# Designing a minibinder for a DUF2218 domain protein

The target was a DUF2218 domain-containing protein from Nonomuraea.

Target sequence: MLRSTAHVATDRPERYAKQLVSHLGHKAAAEHTGSGCATITFRSGACSLRSSQGVLVLVVEAADLDALGGVQDVVTRHLLRFAAHEELHVDWTGSRR

Starting binder: MDEREVEEIIELLEDEPSEEVAEEAARILRFVRNPEKRERMAHWIIIFFEDLYDDELERLAAQ

Predicted complex (target, then binder):
Amino acid sequence: MLRSTAHVATDRPERYAKQLVSHLGHKAAAEHTGSGCATITFRSGACSLRSSQGVLVLVVEAADLDALGGVQDVVTRHLLRFAAHEELHVDWTGSRR
Amino acid sequence: MDEREVEEIIELLEDEPSEEVAEEAARILRFVRNPEKRERMAHWIIIFFEDLYDDELERLAAQ
């Protein structure tokens, strides 16, 4: 199981997490798992979301590098589109592709 | 259509989108008089439909 983490600095981490769950939940299984926590599950991987003060923490897990990269890309593209008026930086660390 | 109703539809598109809401928004878009609200509504309509036709997202969810 490959794993990658991004810490996204933002003053609206809860809003972006809600939007990721709501928008991606049309195609993937998405559920809130606790206060400020959610998981989006794809067939080949998953992304865990945690909202903290000033940061959205994203953890992607997948069985192989192609799946890991796919989940990273989908999550990143959506987040950047939601934040068109705010400059977000998503830098993934851990298992590399 | 009053501005409160427009804002409510925009908020649904942003936070709880659905095909029903997006299709309704697309139908009323030309009647939205406030240019800022019209641009916001169009923006989120586009995001919803881009997700609907996103081949990579479809592949990840199905496979």
């Amino acid at each position: 199981m490959l794993r990658s983490t991004a810490h996204v600095a933002t003053d609206r981490p809860e809003r972006y997490a809600k939007q990721l769950v709501s928008h991606l939940g049309h195609k993937a299984a998405a559920e809130h798992t606790g206060s400020g926590c959610a998981t989006i599950t794809f067939r080949s991987g998953a992304c865990s979301l945690r909202s903290s003060q000033g940061v959205l923490v994203l953890v992607v897990e997948a069985a192989d590098l192609d799946a890991l990269g796919g989940v990273q890309d989908v999550v990143t593209r959506h987040l950047l589109r939601f934040a068109a008026h705010e400059e977000l930086h998503v830098d993934w660390t851990g298992s590399r592709r | 259509m009053d501005e409160r109703e427009v804002e409510e539809i925009i908020e649904l598109l942003e936070d709880e989108p659905s095909e029903e809401v997006a299709e309704e928004a697309a139908r009323i878009l030309r009647f939205v008089r406030n240019p800022e609200k019209r641009e916001r509504m169009a923006h989120w309509i586009i995001i919803f439909f881009e997700d609907l036709y996103d081949d990579e997202l479809e592949r990840l969810a199905a496979q």

All structures and binding outcomes here were computed, and none was measured.

## The binder's acidic side chains

The first design put D51Q+Q63R into the starting binder, the initial template. Binder D51, in helix 3, hydrogen-bonded to and lay against target H78 and formed a salt bridge with R81. Terminal Q63 grazed target R43. The pair was likely very detrimental to predicted binding. No reliable pose emerged, so losing the salt bridge was only a possible cause.

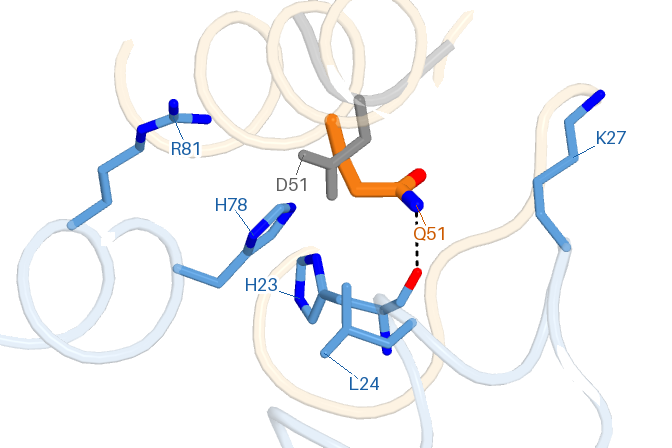
D51Q beside target H23, L24, K27, H78 and R81, with the old side chain gray, the new one orange and target residues blue. Here and below, any dashes link polar atoms that lie close in one sampled model; the text goes by what most predictions agree on, which may be fewer bonds.

E56M+A62N altered helix 4, where E56 paired with target R77 and touched V74, close to the like-charged D73. A62 skimmed target R43. The result was a much looser predicted binder. M56 found no stable contact, the pose shifted, and binder L57 and E58 lost their hold on target L24 and K27. The acid may have helped position this helix.

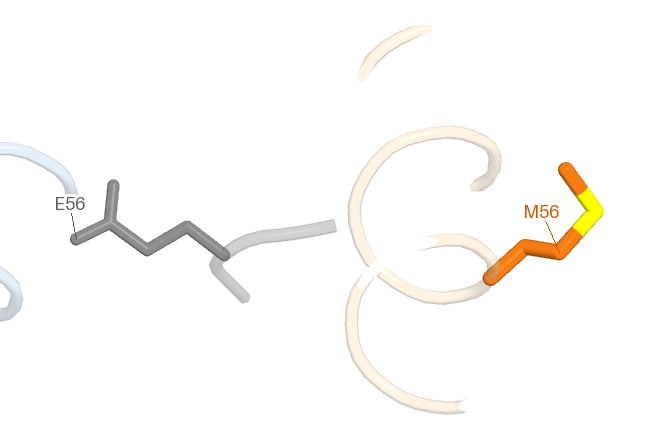
E56M, with no target residue near enough to draw.

E50Y+E56D replaced two glutamates, which formed salt bridges with target R81 and R77, respectively. Per the model, this probably lowered affinity sharply. The binder could not be placed confidently. Tyrosine lacks the charge and aspartate has a shorter reach, so either could have mattered.

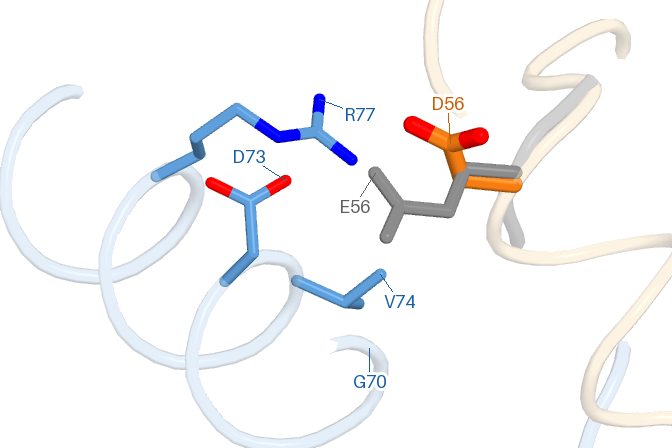
E56D near target G70, D73, V74 and R77.

I47Y+E50Q changed two helix 3 residues that met target R81, I47 by packing and E50 by charge. The computed binding call was a large loss. With no trustworthy pose, crowding by tyrosine could not be separated from removal of the charge.

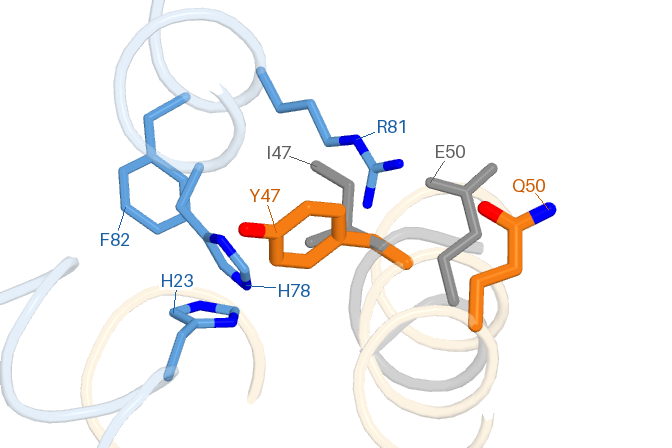
I47Y+E50Q beside target H23, H78, R81 and F82.

E14D+E50Y combined the tyrosine at binder position 50 with a shorter acid in helix 1. E14 had a salt bridge with target R15 and backbone hydrogen bonds with Q19 and H23. Binding was computed to be far weaker, and the pose was uncertain. Suspicion of E50's removal grew, although it had never been tested alone.

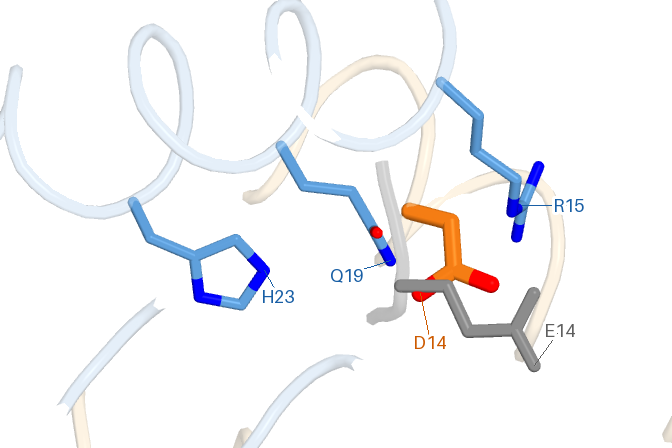
E14D near target R15, Q19 and H23.

## Binder helices 2 to 4 and the tail

I28A+A62R changed a helix 2 residue with no lasting target contact and the alanine that skimmed target R43. It was likely about neutral for predicted binding, and the template stayed. Binder R62 settled against target A29, and binder R59 paired with target D66, but these peripheral contacts apparently added little.

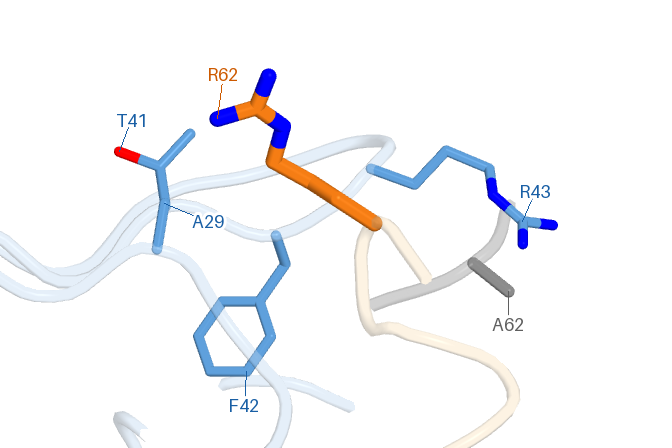
A62R near target A29, T41, F42 and R43.

In F48Q+A61S, binder F48 had rested on target H26, and A61 on target K27. The design was predicted to bind far more loosely and had no dependable pose. Both changes made nonpolar packing surfaces polar, which may have cost the binder their burial.

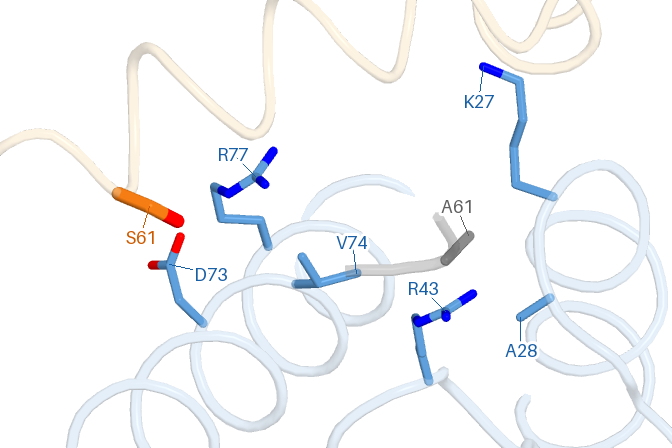
A61S with target K27, A28 and R43 among the residues drawn.

D51L+Q63K returned to the aspartate facing target H78 and R81 and the glutamine near target R43. Per the model, it probably boosted affinity greatly, and it became the template. Binder L51 packed against target H23, L24 and H78, while K63 made a backbone hydrogen bond with target R43. Binder I47 also gained contact with target F82, and D54 touched and hydrogen-bonded to target H78.

The salt bridge at binder position 51 was therefore dispensable. Leucine plausibly filled a partly nonpolar hollow that suited polar glutamine poorly, though neither was tested without a change at position 63.

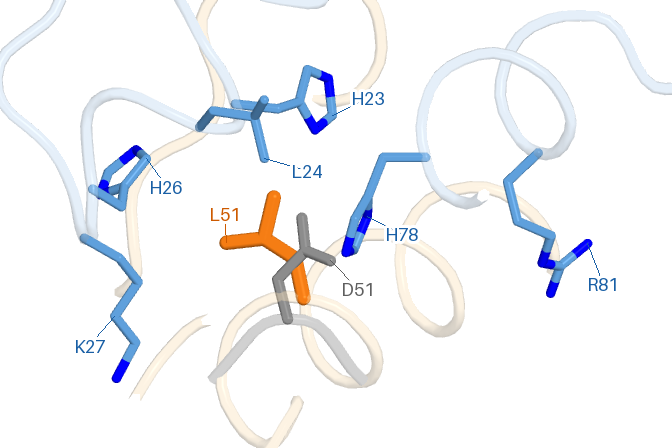
D51L among target H23, L24, H26, K27, H78 and R81.

E50A+L57K removed the acid paired with target R81 and a helix 4 leucine lying against target L24, K27 and V74. The predicted call was a large loss, with no credible pose. Besides removing that salt bridge, the design put a positive charge beside nonpolar side chains and a target lysine, probably a poor match.

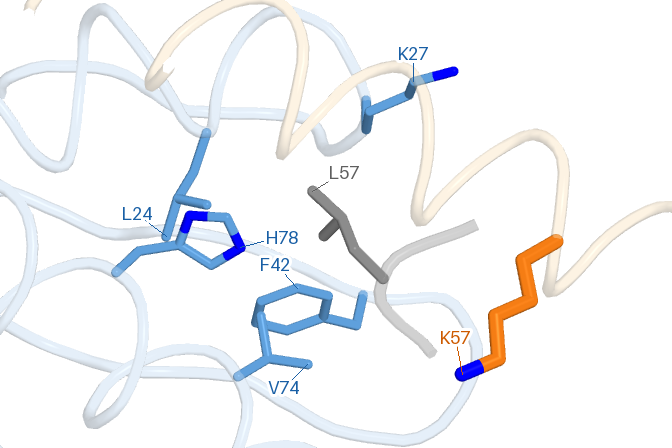
L57K near target L24, K27, F42, V74 and H78.

H43N+I46A changed two helix 3 residues at the rim. Binder H43 brushed target R81 and A84, and I46 brushed R81. The calculation gave tighter binding, and this design became the template. Binder N43 hydrogen-bonded to target R81, while A46 remained marginal. Binder E16 lost a salt bridge with target K18, and A61 lost contact with target A28. Asparagine's amide oxygen suits an arginine partner and may explain the gain, but I46A could have contributed.

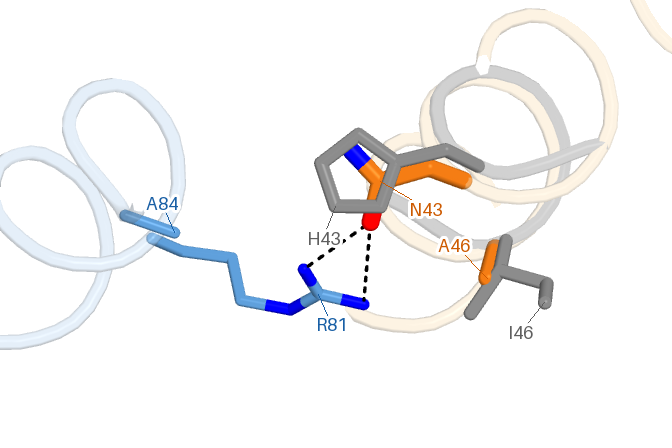
H43N+I46A beside target R81 and A84.

A61M+A62G replaced the binder alanines that touched target K27 and skimmed target R43. The pair was likely close to neutral for predicted binding and was not kept. M61 spread across target K27, A28 and F42, and binder E56 and L60 gained contacts, but L57 came off target L24. The gains and the loss may have cancelled.

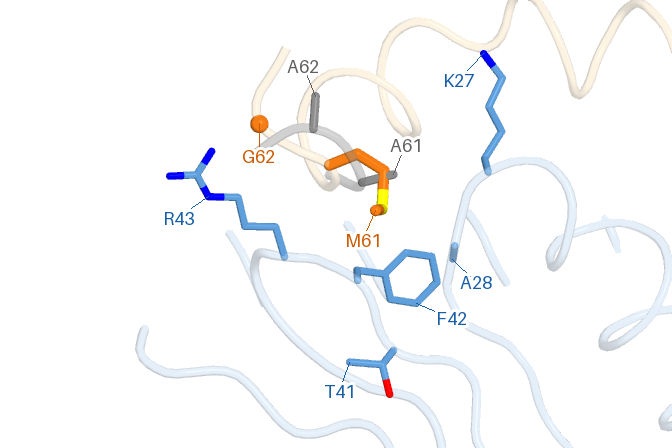
A61M+A62G near target K27, A28, T41, F42 and R43.

## Binder helix 1, the loops and the central face

E14Q+K63Q neutralized the acid paired with target R15 and restored the terminal glutamine, replacing a lysine that by now had no persistent target contact. This design was predicted to bind about as tightly as the template, which stayed. Binder Q14 kept only the backbone hydrogen bond with target H23, Q63 grazed target R43, and L60 gained packing on target F42. Neither charge seemed essential, which pointed to L51 as the likelier source of the gain from D51L+Q63K.

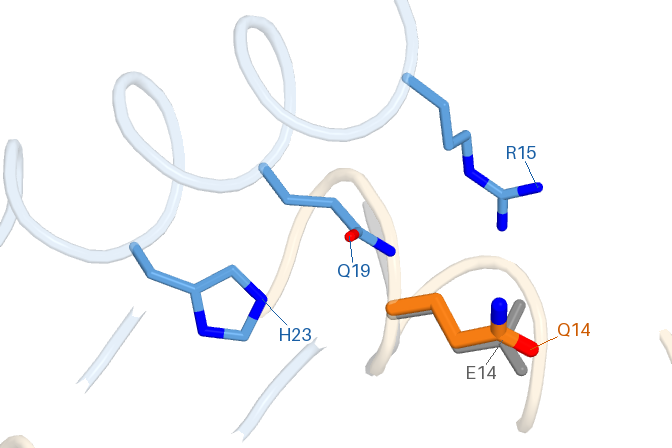
E14Q near target R15, Q19 and H23.

L13F+P17A altered helix 1 and the following loop. Binder L13 made a backbone hydrogen bond with target H23, while P17 lay on H23 and made a backbone hydrogen bond with H26. Per the model, affinity probably fell steeply. A17 preserved proline's contacts, but F13 had no stable one. Binder E14 lost its bond to target H23, D15 its packing on K18, and N43 its bond to R81. Although binder L51, E58 and L60 gained packing, the bulkier ring or a more flexible loop may have unsettled helix 1.

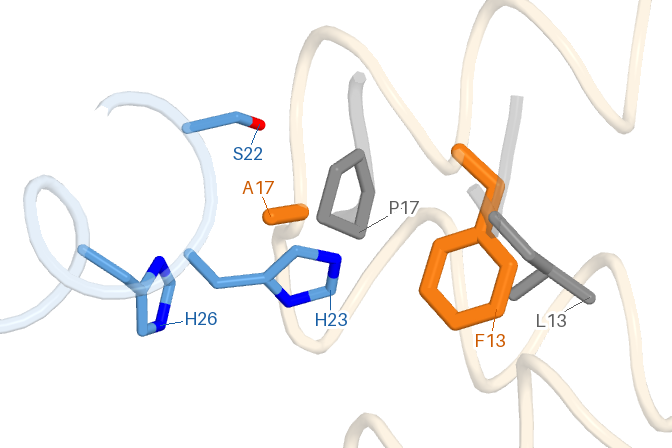
L13F+P17A beside target S22, H23 and H26.

I47W+D54S changed the isoleucine lying on target R81 and F82 and the loop aspartate bonded to target R77 and H78. The computed call was a heavy loss, and no convincing pose appeared. Like tyrosine before it, tryptophan may have been too large, while serine could not supply a salt bridge.

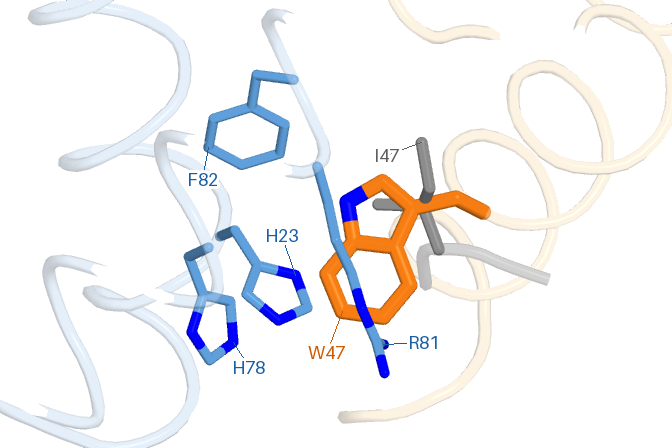
I47W near target H23, H78, R81 and F82.

S18T+L51P changed a loop serine that just reached target H26 and the leucine nestled against target H23, L24 and H78. Computed binding was much weaker, with the pose unresolved. Proline was the likelier cause, since it disrupts helical hydrogen bonds and cannot reach as far as leucine.

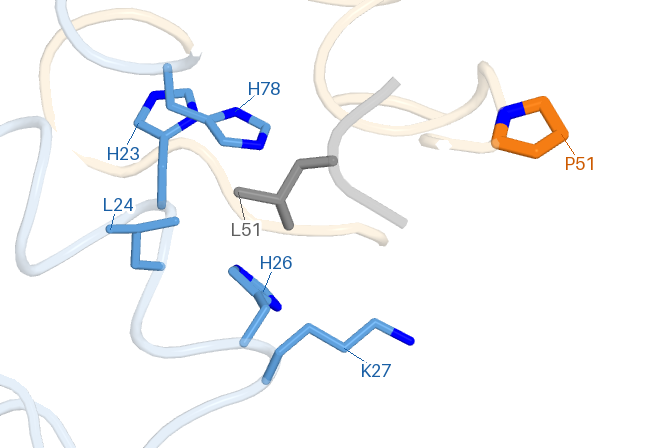
L51P among target H23, L24, H26, K27 and H78.

D15E+E58A altered two binder acids. D15 paired with target R15, lay against K18 and made a backbone hydrogen bond with S22, while E58 paired with target K27. The design was likely very detrimental to predicted binding. E15 kept its bonds and exchanged packing on target K18 for a salt bridge, and binder L60 gained contact with target F42, but A58 had no steady partner. Losing the K27 salt bridge was a plausible but unisolated cause.

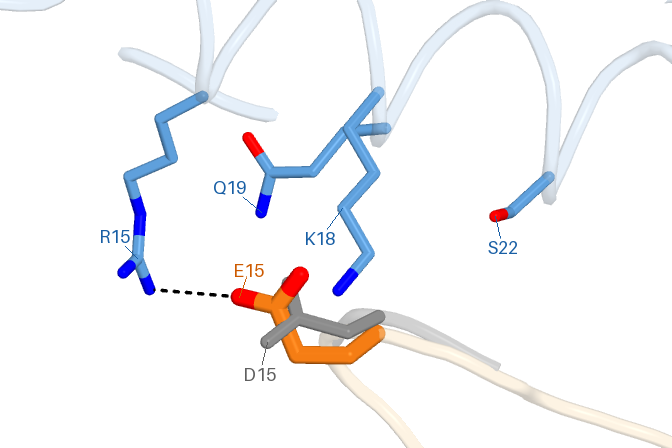
D15E near target R15, K18, Q19 and S22.

## The whole interface

The best design carried H43N+I46A+D51L+Q63K. It had a confidently modelled interface and was predicted to bind far better than the starting binder.

Final binder: MDEREVEEIIELLEDEPSEEVAEEAARILRFVRNPEKRERMANWIAIFFELLYDDELERLAAK

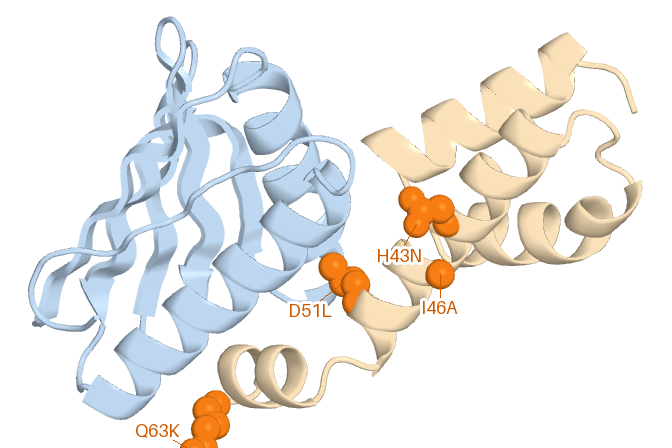
The final complex, with the target pale blue, the binder pale orange and the changed side chains as orange spheres.

The predictions favored a nonpolar center on the binder: leucine at 51 against target H23, L24 and H78, leucine at 57 against target L24, K27 and V74, and isoleucine at 47 against target R81 and F82. Binder W44, F48 and L60 extended this surface, though W44 and L60 were never varied.

Around that center, they favored acids facing the target's basic residues, with binder E50 at R81, D54 at R77 and E58 at K27, plus a hydrogen-bond acceptor such as N43 at R81. Binder L13, D15, P17 and E56 also seemed worth keeping, whereas positions 14, 28 and 61 to 63 each tolerated some change.

Because every change came with a partner, the warnings remained inferences. The predictions disfavored removing the acid at 50, large aromatics at 13 or 47, glutamine at 48 or 51, lysine at 57 and proline at 51.